# Interface mutations in a minibinder against a Maricaulis DUF6916 protein

The target is a DUF6916 domain-containing protein from Maricaulis, possibly represented here by a single domain.

Target sequence: MKLLEDLKPEDFETLVGKAFELDGHTVTLKKVETREAPGKKFRAPMSLVFAGPEDTGVIAGTHTLSHPDIGEHALLVHRVTDPDEPTYEIVLG

Starting minibinder, 63 residues: MKVKAPLGGEEREIEIREEDGWLLYYTEHDGKEYLLYRIEPEEAKKVPIEQILNTIKLVFPDN

Computed backbone of the complex, before any changes:
Amino acid sequence: MKLLEDLKPEDFETLVGKAFELDGHTVTLKKVETREAPGKKFRAPMSLVFAGPEDTGVIAGTHTLSHPDIGEHALLVHRVTDPDEPTYEIVLG
Amino acid sequence: MKVKAPLGGEEREIEIREEDGWLLYYTEHDGKEYLLYRIEPEEAKKVPIEQILNTIKLVFPDN
């Protein structure tokens, strides 16, 4: 079982282009971005960017993200303005 | 705007700035700023700030 605190950017980078479930809706992981950690005890913050259908019903707030390789996690999700497709971001720090 | 939250077991100050259409959440460590979270202002209106702060602190209790 992977705990949220054990997830690393590498766990998601191999999954770019793959389908995840967000509250039962299929979304596709488009991008993983990492940033510099703010001290020796911190994991580098990462942004997970997903594309999905507009009709997900997702508004900013806590939603369940799942994939067989990472398990099921309740995470804060927000929309991101994108000219081409409905886009959602999850920030893990 | 500045708020305080525990990060890695220590109370740290988080500064929130609006830049280029984003609200950006920074902390300072050793004189350097680190971006911890970003969200568009209209999305931020839909989320209690406590949820954002809890997301920022979720991940890193090393000690």

The target site combines nonpolar strand residues (Leu76, Val91), charged ones (Glu33, Arg35, Glu89) and loops bearing Pro38, Phe42 and Val80. All structures and outcomes are computed, with no laboratory measurement behind them. Each variant is built on and compared with the baseline, the best design so far.

## R38K

R38K leaves predicted affinity about level. On binder strand 4, Arg38 forms salt bridges with target Glu33 and Glu89 but lies near the like-charged Arg35. Lysine keeps the Glu89 bridge and a backbone hydrogen bond to target His78, so losing one attraction and one repulsion may balance out.

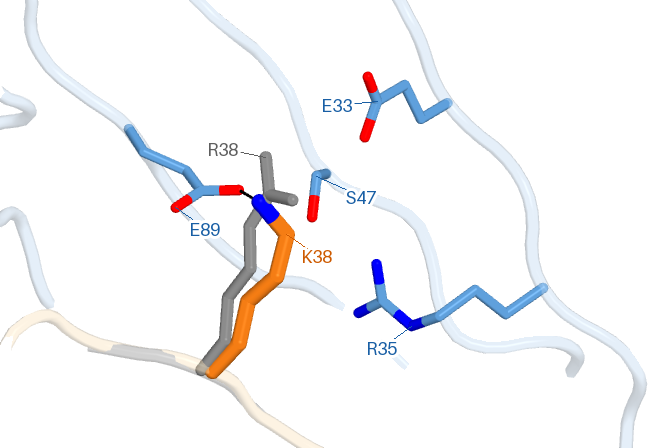
R38K beside target Glu33, Arg35 and Glu89, with the old side chain gray, the new one orange and target residues blue. These views use one predicted model apiece and draw its polar contacts as dashes; the discussion ignores those that don't recur across predictions.

## I52V and V59T

I52V with V59T, both in helix 2, scores alongside the baseline. Binder position 52 only grazes target Leu76 with either side chain. Binder Thr59 retains target Gly93 and adds Pro38 and a backbone hydrogen bond with Arg43, yet the pair shows no net benefit.

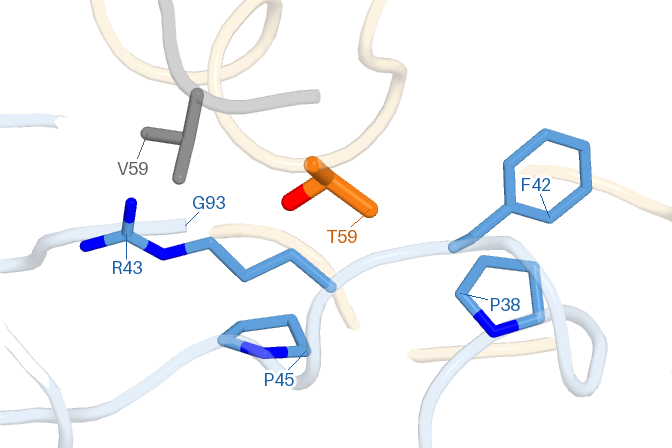
V59T near target Pro38, Arg43 and Gly93, with the old binder overlaid on the new pose.

## W22V and L36W

W22V with L36W is predicted to leave binding essentially unchanged. Shortening binder Trp22 on strand 3 gives up target Val80, while binder Trp36 on strand 4 extends beyond target Pro38 to Phe42 and Pro45. The two changes may offset each other.

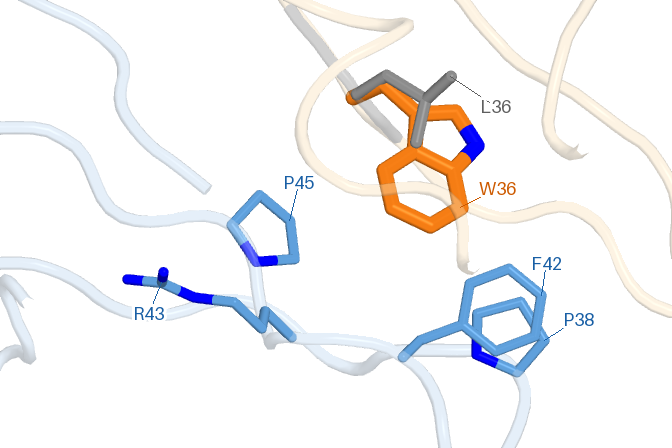
L36W beside target Pro38, Phe42 and Pro45.

## F60H

F60H brings neither a predicted gain nor a loss. The binder loop's Phe60 rests against target Phe42, whereas histidine only brushes Lys41 and Arg43. A new salt bridge between binder Glu10 and target Lys41 may compensate.

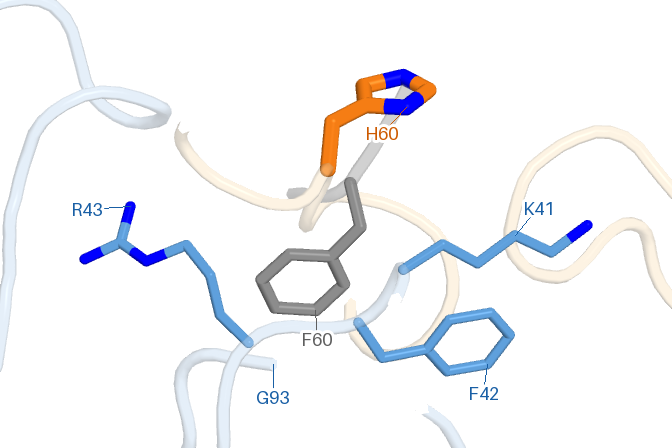
F60H near target Lys41, Phe42 and Arg43.

## G8A and Y37K

With G8A and Y37K, predicted affinity falls sharply. No reliable complex emerges, so the new contacts are unknown. In the baseline, binder Gly8 sits in a loop that skims target Phe42, and binder Tyr37 on strand 4 covers target Leu76 and Val91. Placing a charge on that nonpolar patch is a plausible cause, although neither mutation is tested alone.

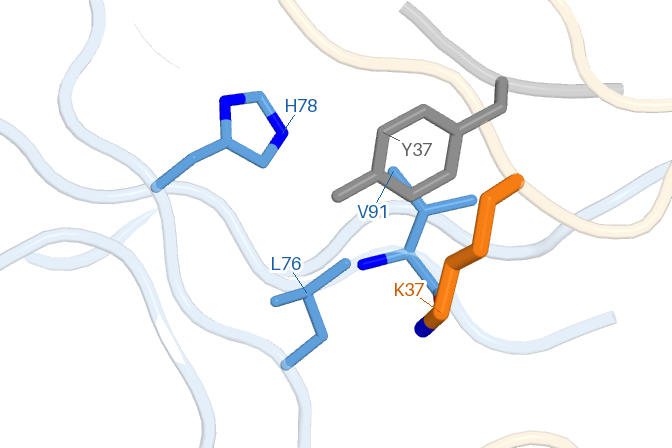
Y37K with target Leu76, His78 and Val91.

## E40I

E40I scores about the same as the baseline. Glu40, in a binder loop, contacts target Val80 and hydrogen-bonds to the side chain and backbone of Thr81. Isoleucine makes only glancing contact with target Arg79, suggesting that these bonds add little, perhaps because water competes for them.

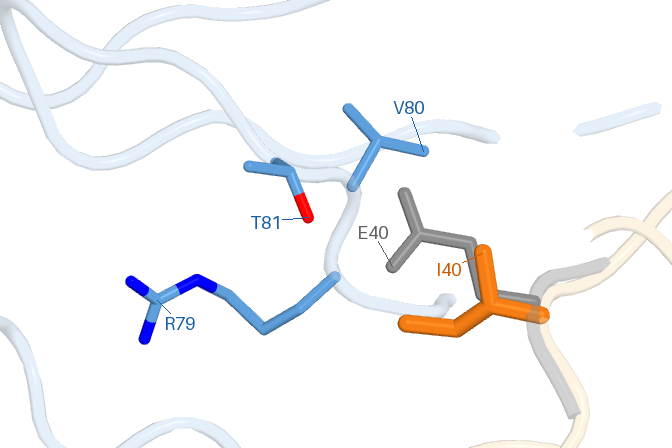
E40I beside target Arg79, Val80 and Thr81.

## T27V and H29Q

T27V with H29Q is predicted to improve binding and replaces the starting design as the baseline. Both binder positions lie on strand 3, facing target Pro38. Gln29 maintains that contact, Val27 loosens it, and binder Val59 loses target Gly93. The contacts do not explain the gain, though valine's preference for strands could contribute.

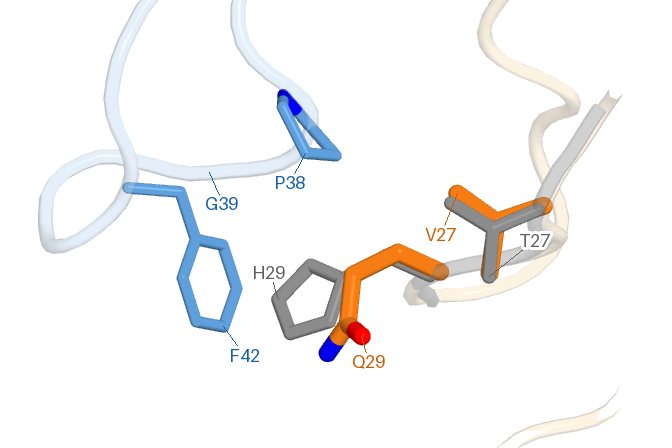
T27V and H29Q near target Pro38, Gly39 and Phe42.

## T55V

Predicted affinity rises with T55V, which is carried forward. On binder helix 2, Thr55 meets target Val91, while valine engages both Leu76 and Val91. Binder Leu58 also gains target Gly93. Replacing a hydroxyl with a methyl preserves the branched shape and probably suits this nonpolar surface better.

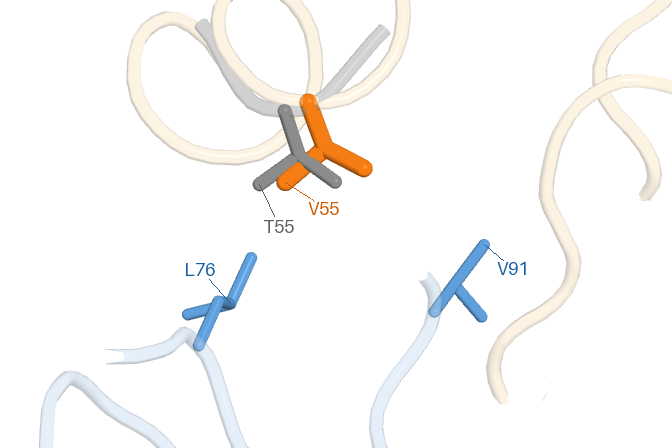
T55V beside target Leu76 and Val91.

## R12L

R12L is a predicted loss. Arg12 on binder strand 2 lightly touches target Phe42, and leucine finds no lasting partner. Binder Gln29 loses target Pro38, while binder Leu35 gains a backbone hydrogen bond to target Arg35. With so little direct contact, the effect may be indirect.

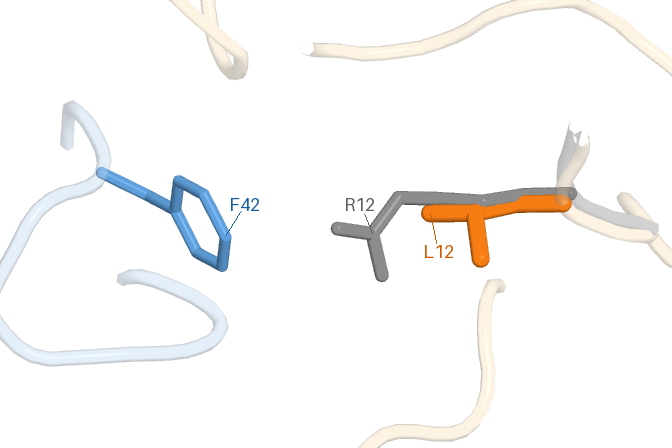
R12L near target Phe42.

## V47I and F60Q

V47I with F60Q scores far below the baseline. Binder loop position 47 keeps target Ala60 and Leu76, but binder Gln60 trades close contact with target Pro38 and Phe42 for marginal touches. Binder Val59 also shifts, losing its backbone hydrogen bond with target Arg43. Removal of the aromatic ring is the likelier cause, though it is not isolated here.

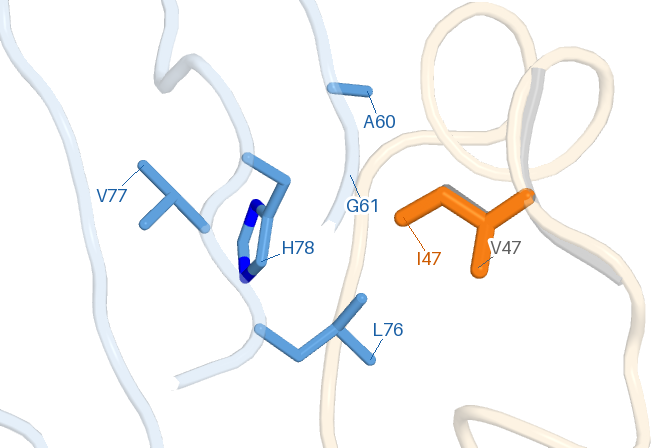
V47I among target Ala60, Leu76 and His78.

## E15T and V55T

E15T with V55T is predicted to impair binding. Binder position 15 on strand 2 has no stable target contact in either form, while the restored Thr55 scarcely reaches target Leu76 and Val91. This mirrors T55V and supports a nonpolar preference there.

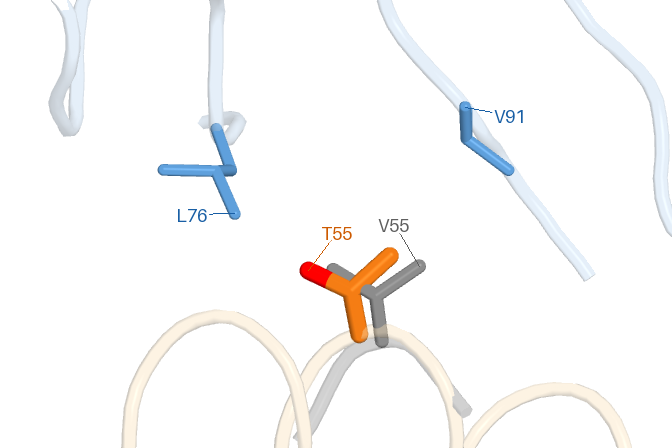
V55T beside target Leu76 and Val91.

## R12W and P61N

R12W with P61N gives a large predicted loss. Binder Trp12 settles against target Phe42. Binder Asn61 loses the proline's contact with that ring, keeps target Arg43 and adds a backbone hydrogen bond with Lys41. Removing proline may loosen the binder's terminal loop, but R12L suggests that losing the arginine could also matter.

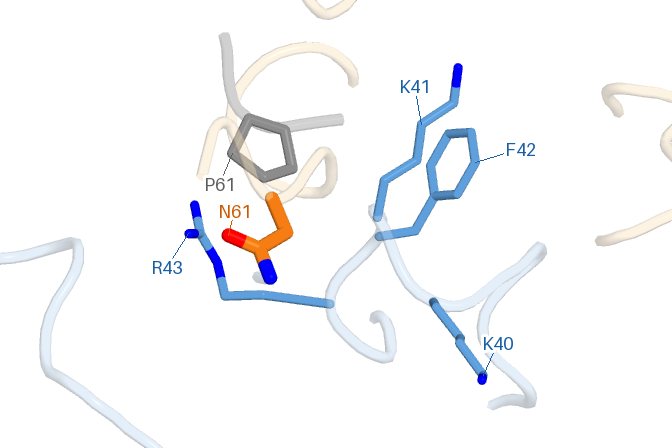
P61N near target Lys41, Phe42 and Arg43.

## Y34I and L35D

Predicted affinity falls steeply with Y34I and L35D. On binder strand 4, Tyr34 spans target Glu36, Ala37 and Pro38, whereas isoleucine reaches only Pro38. Binder Leu35 lies against target Arg35, which aspartate hardly contacts despite its opposite charge. Reduced packing at either position could be responsible.

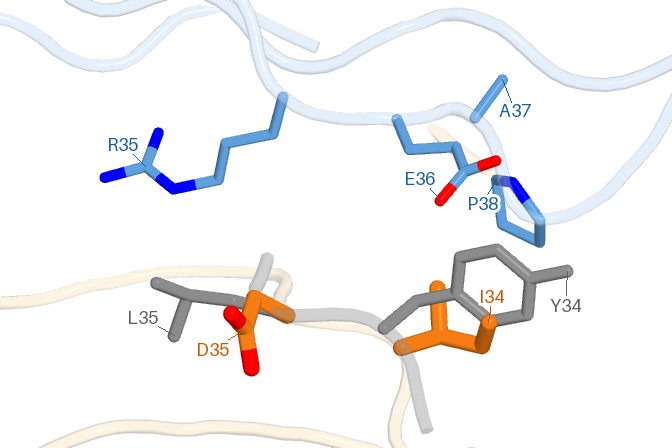
Y34I and L35D along target Arg35, Glu36, Ala37 and Pro38.

## I52Y and F60I

I52Y with F60I is predicted to impair binding severely, and the binder cannot be placed reliably. In the baseline, binder Ile52 skirts target Leu76 and binder Phe60 meets target Pro38 and Phe42. Crowding by tyrosine and loss of the phenyl ring are both possible explanations.

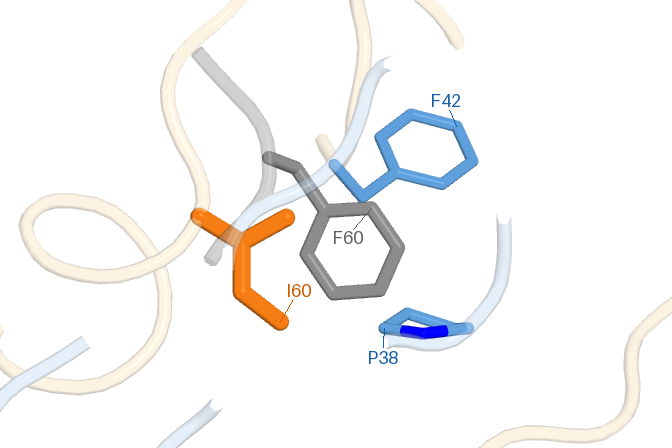
F60I near target Pro38 and Phe42, with the variant overlaid on the baseline's pose.

## F60L

F60L alone scores far below the baseline. Leucine still contacts target Pro38 and Phe42, but binder Val59 and Pro61 lose their interactions with target Arg43, and binder Tyr37 loses target Leu76. A flat ring may help position this binder loop, which would also fit the tolerance of histidine in the starting design.

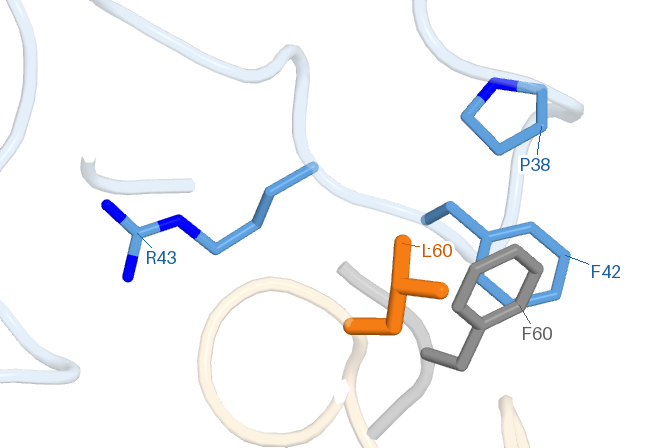
F60L beside target Pro38, Phe42 and Arg43.

## I39W and V47A

A large predicted loss follows I39W with V47A. On binder strand 4, Trp39 meets target His78 just as isoleucine does. Binder Ala47 retains target Ala60 but not Leu76, and binder Val55 loses target Val91. Added bulk, a gap over the nonpolar patch, or both may disturb the fit.

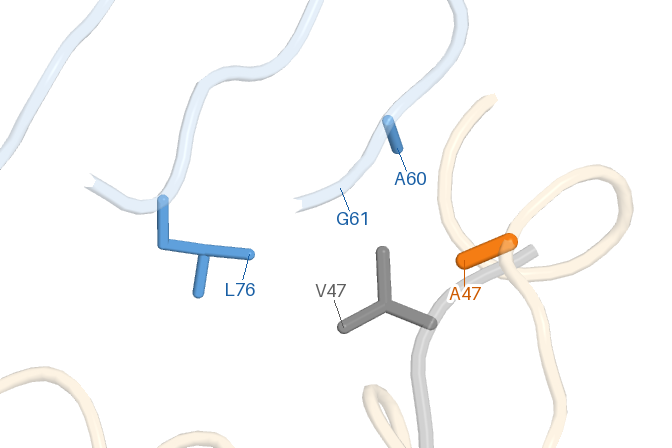
V47A near target Ala60, Gly61 and Leu76.

## Y34L and E40L

With Y34L and E40L, predicted affinity falls far below the baseline's. Binder Leu34 keeps target Pro38 but loses Glu36 and Ala37, while binder Leu40 keeps target Val80 without the Thr81 hydrogen bonds. Because E40I is tolerated in the starting design, the tyrosine replacement is the stronger suspect.

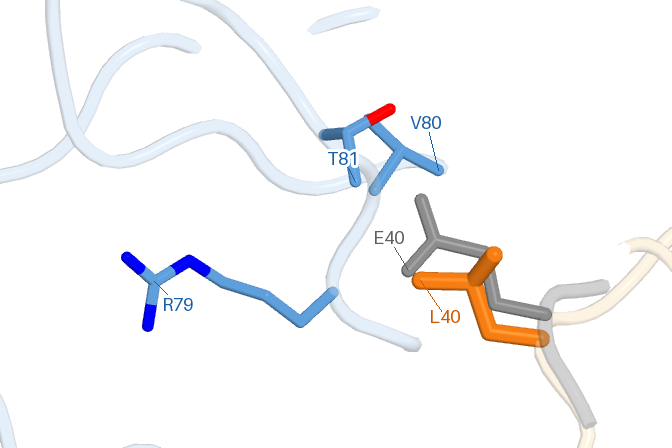
E40L beside target Arg79, Val80 and Thr81.

## K32R and E43Y

K32R with E43Y has little predicted effect and is not retained. Binder Arg32 preserves the salt bridge to target Glu36. On binder helix 1, Tyr43 stays against target Arg79 and gains Ile59, giving up His78 and a hydrogen bond to the Arg79 backbone in what may be an even exchange.

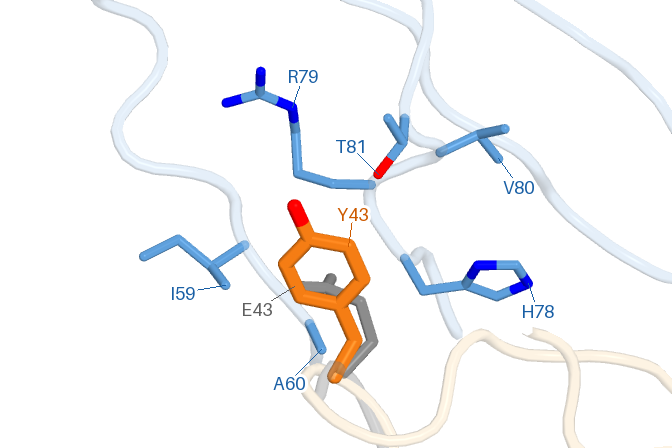
E43Y among target Ile59, His78 and Arg79.

## E11I and P48S

E11I with P48S scores above the baseline, and both mutations are kept. Neither binder position, on strand 2 and in a loop respectively, holds a target contact before or after. Binder Arg12 now lies against target Phe42, while binder Tyr37 loses target Leu76. An effect on the binder's own conformation is possible, but the contacts leave the cause open.

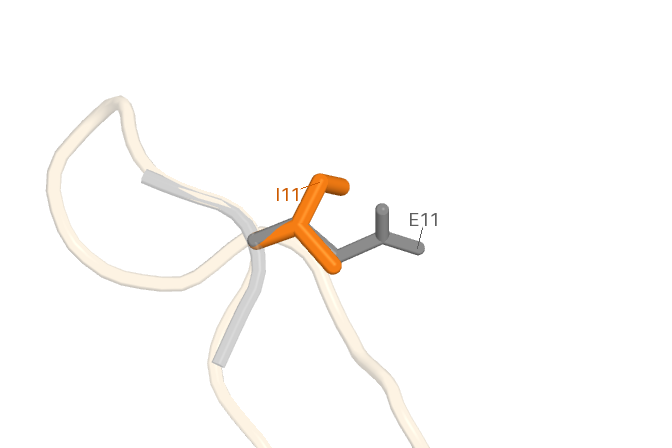
E11I, with no target residue close enough to be drawn.

## The final design

The best design overall carries E11I, T27V, H29Q, P48S and T55V. Its predicted binding is far better than that of the starting design, and its interface is modelled with confidence.

Final sequence: MKVKAPLGGEIREIEIREEDGWLLYYVEQDGKEYLLYRIEPEEAKKVSIEQILNVIKLVFPDN

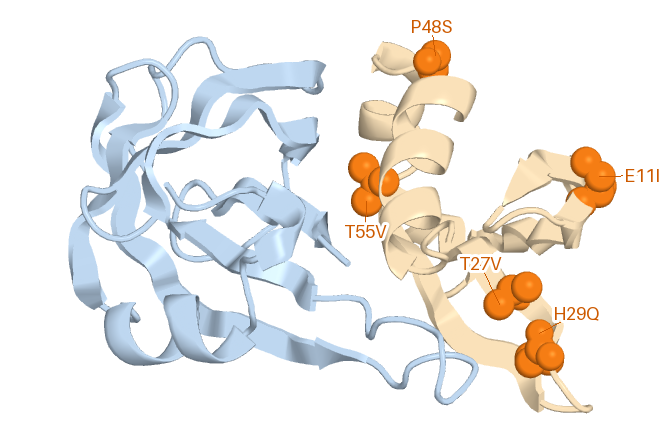
The final complex, with the target pale blue, the binder pale orange and side chains that differ from the start as orange spheres.

## What the target wants from a binder

The predictions favor nonpolar cover for target Ala60, Leu76 and Val91, supplied by binder Tyr37, Val47 and Val55. Valine over threonine at position 55 is the only gain traced to a single mutation. Along target Arg35 to Arg43, they favor an aromatic ring at binder position 60 and arginine over leucine at 12. Paired mutations also point, less firmly, to binder Tyr34, Leu35 and Pro61, and support Val27 with Gln29 and Ile11 with Ser48.

The polar contacts at binder positions 32, 38, 40 and 43 appear more forgiving, although only positive residues are sampled at the first two. The predictions argue against leucine at binder position 60 and, more tentatively, against charges at 35 or 37 and smaller side chains at 34 or 47. Additional contacts alone do not reliably raise predicted affinity.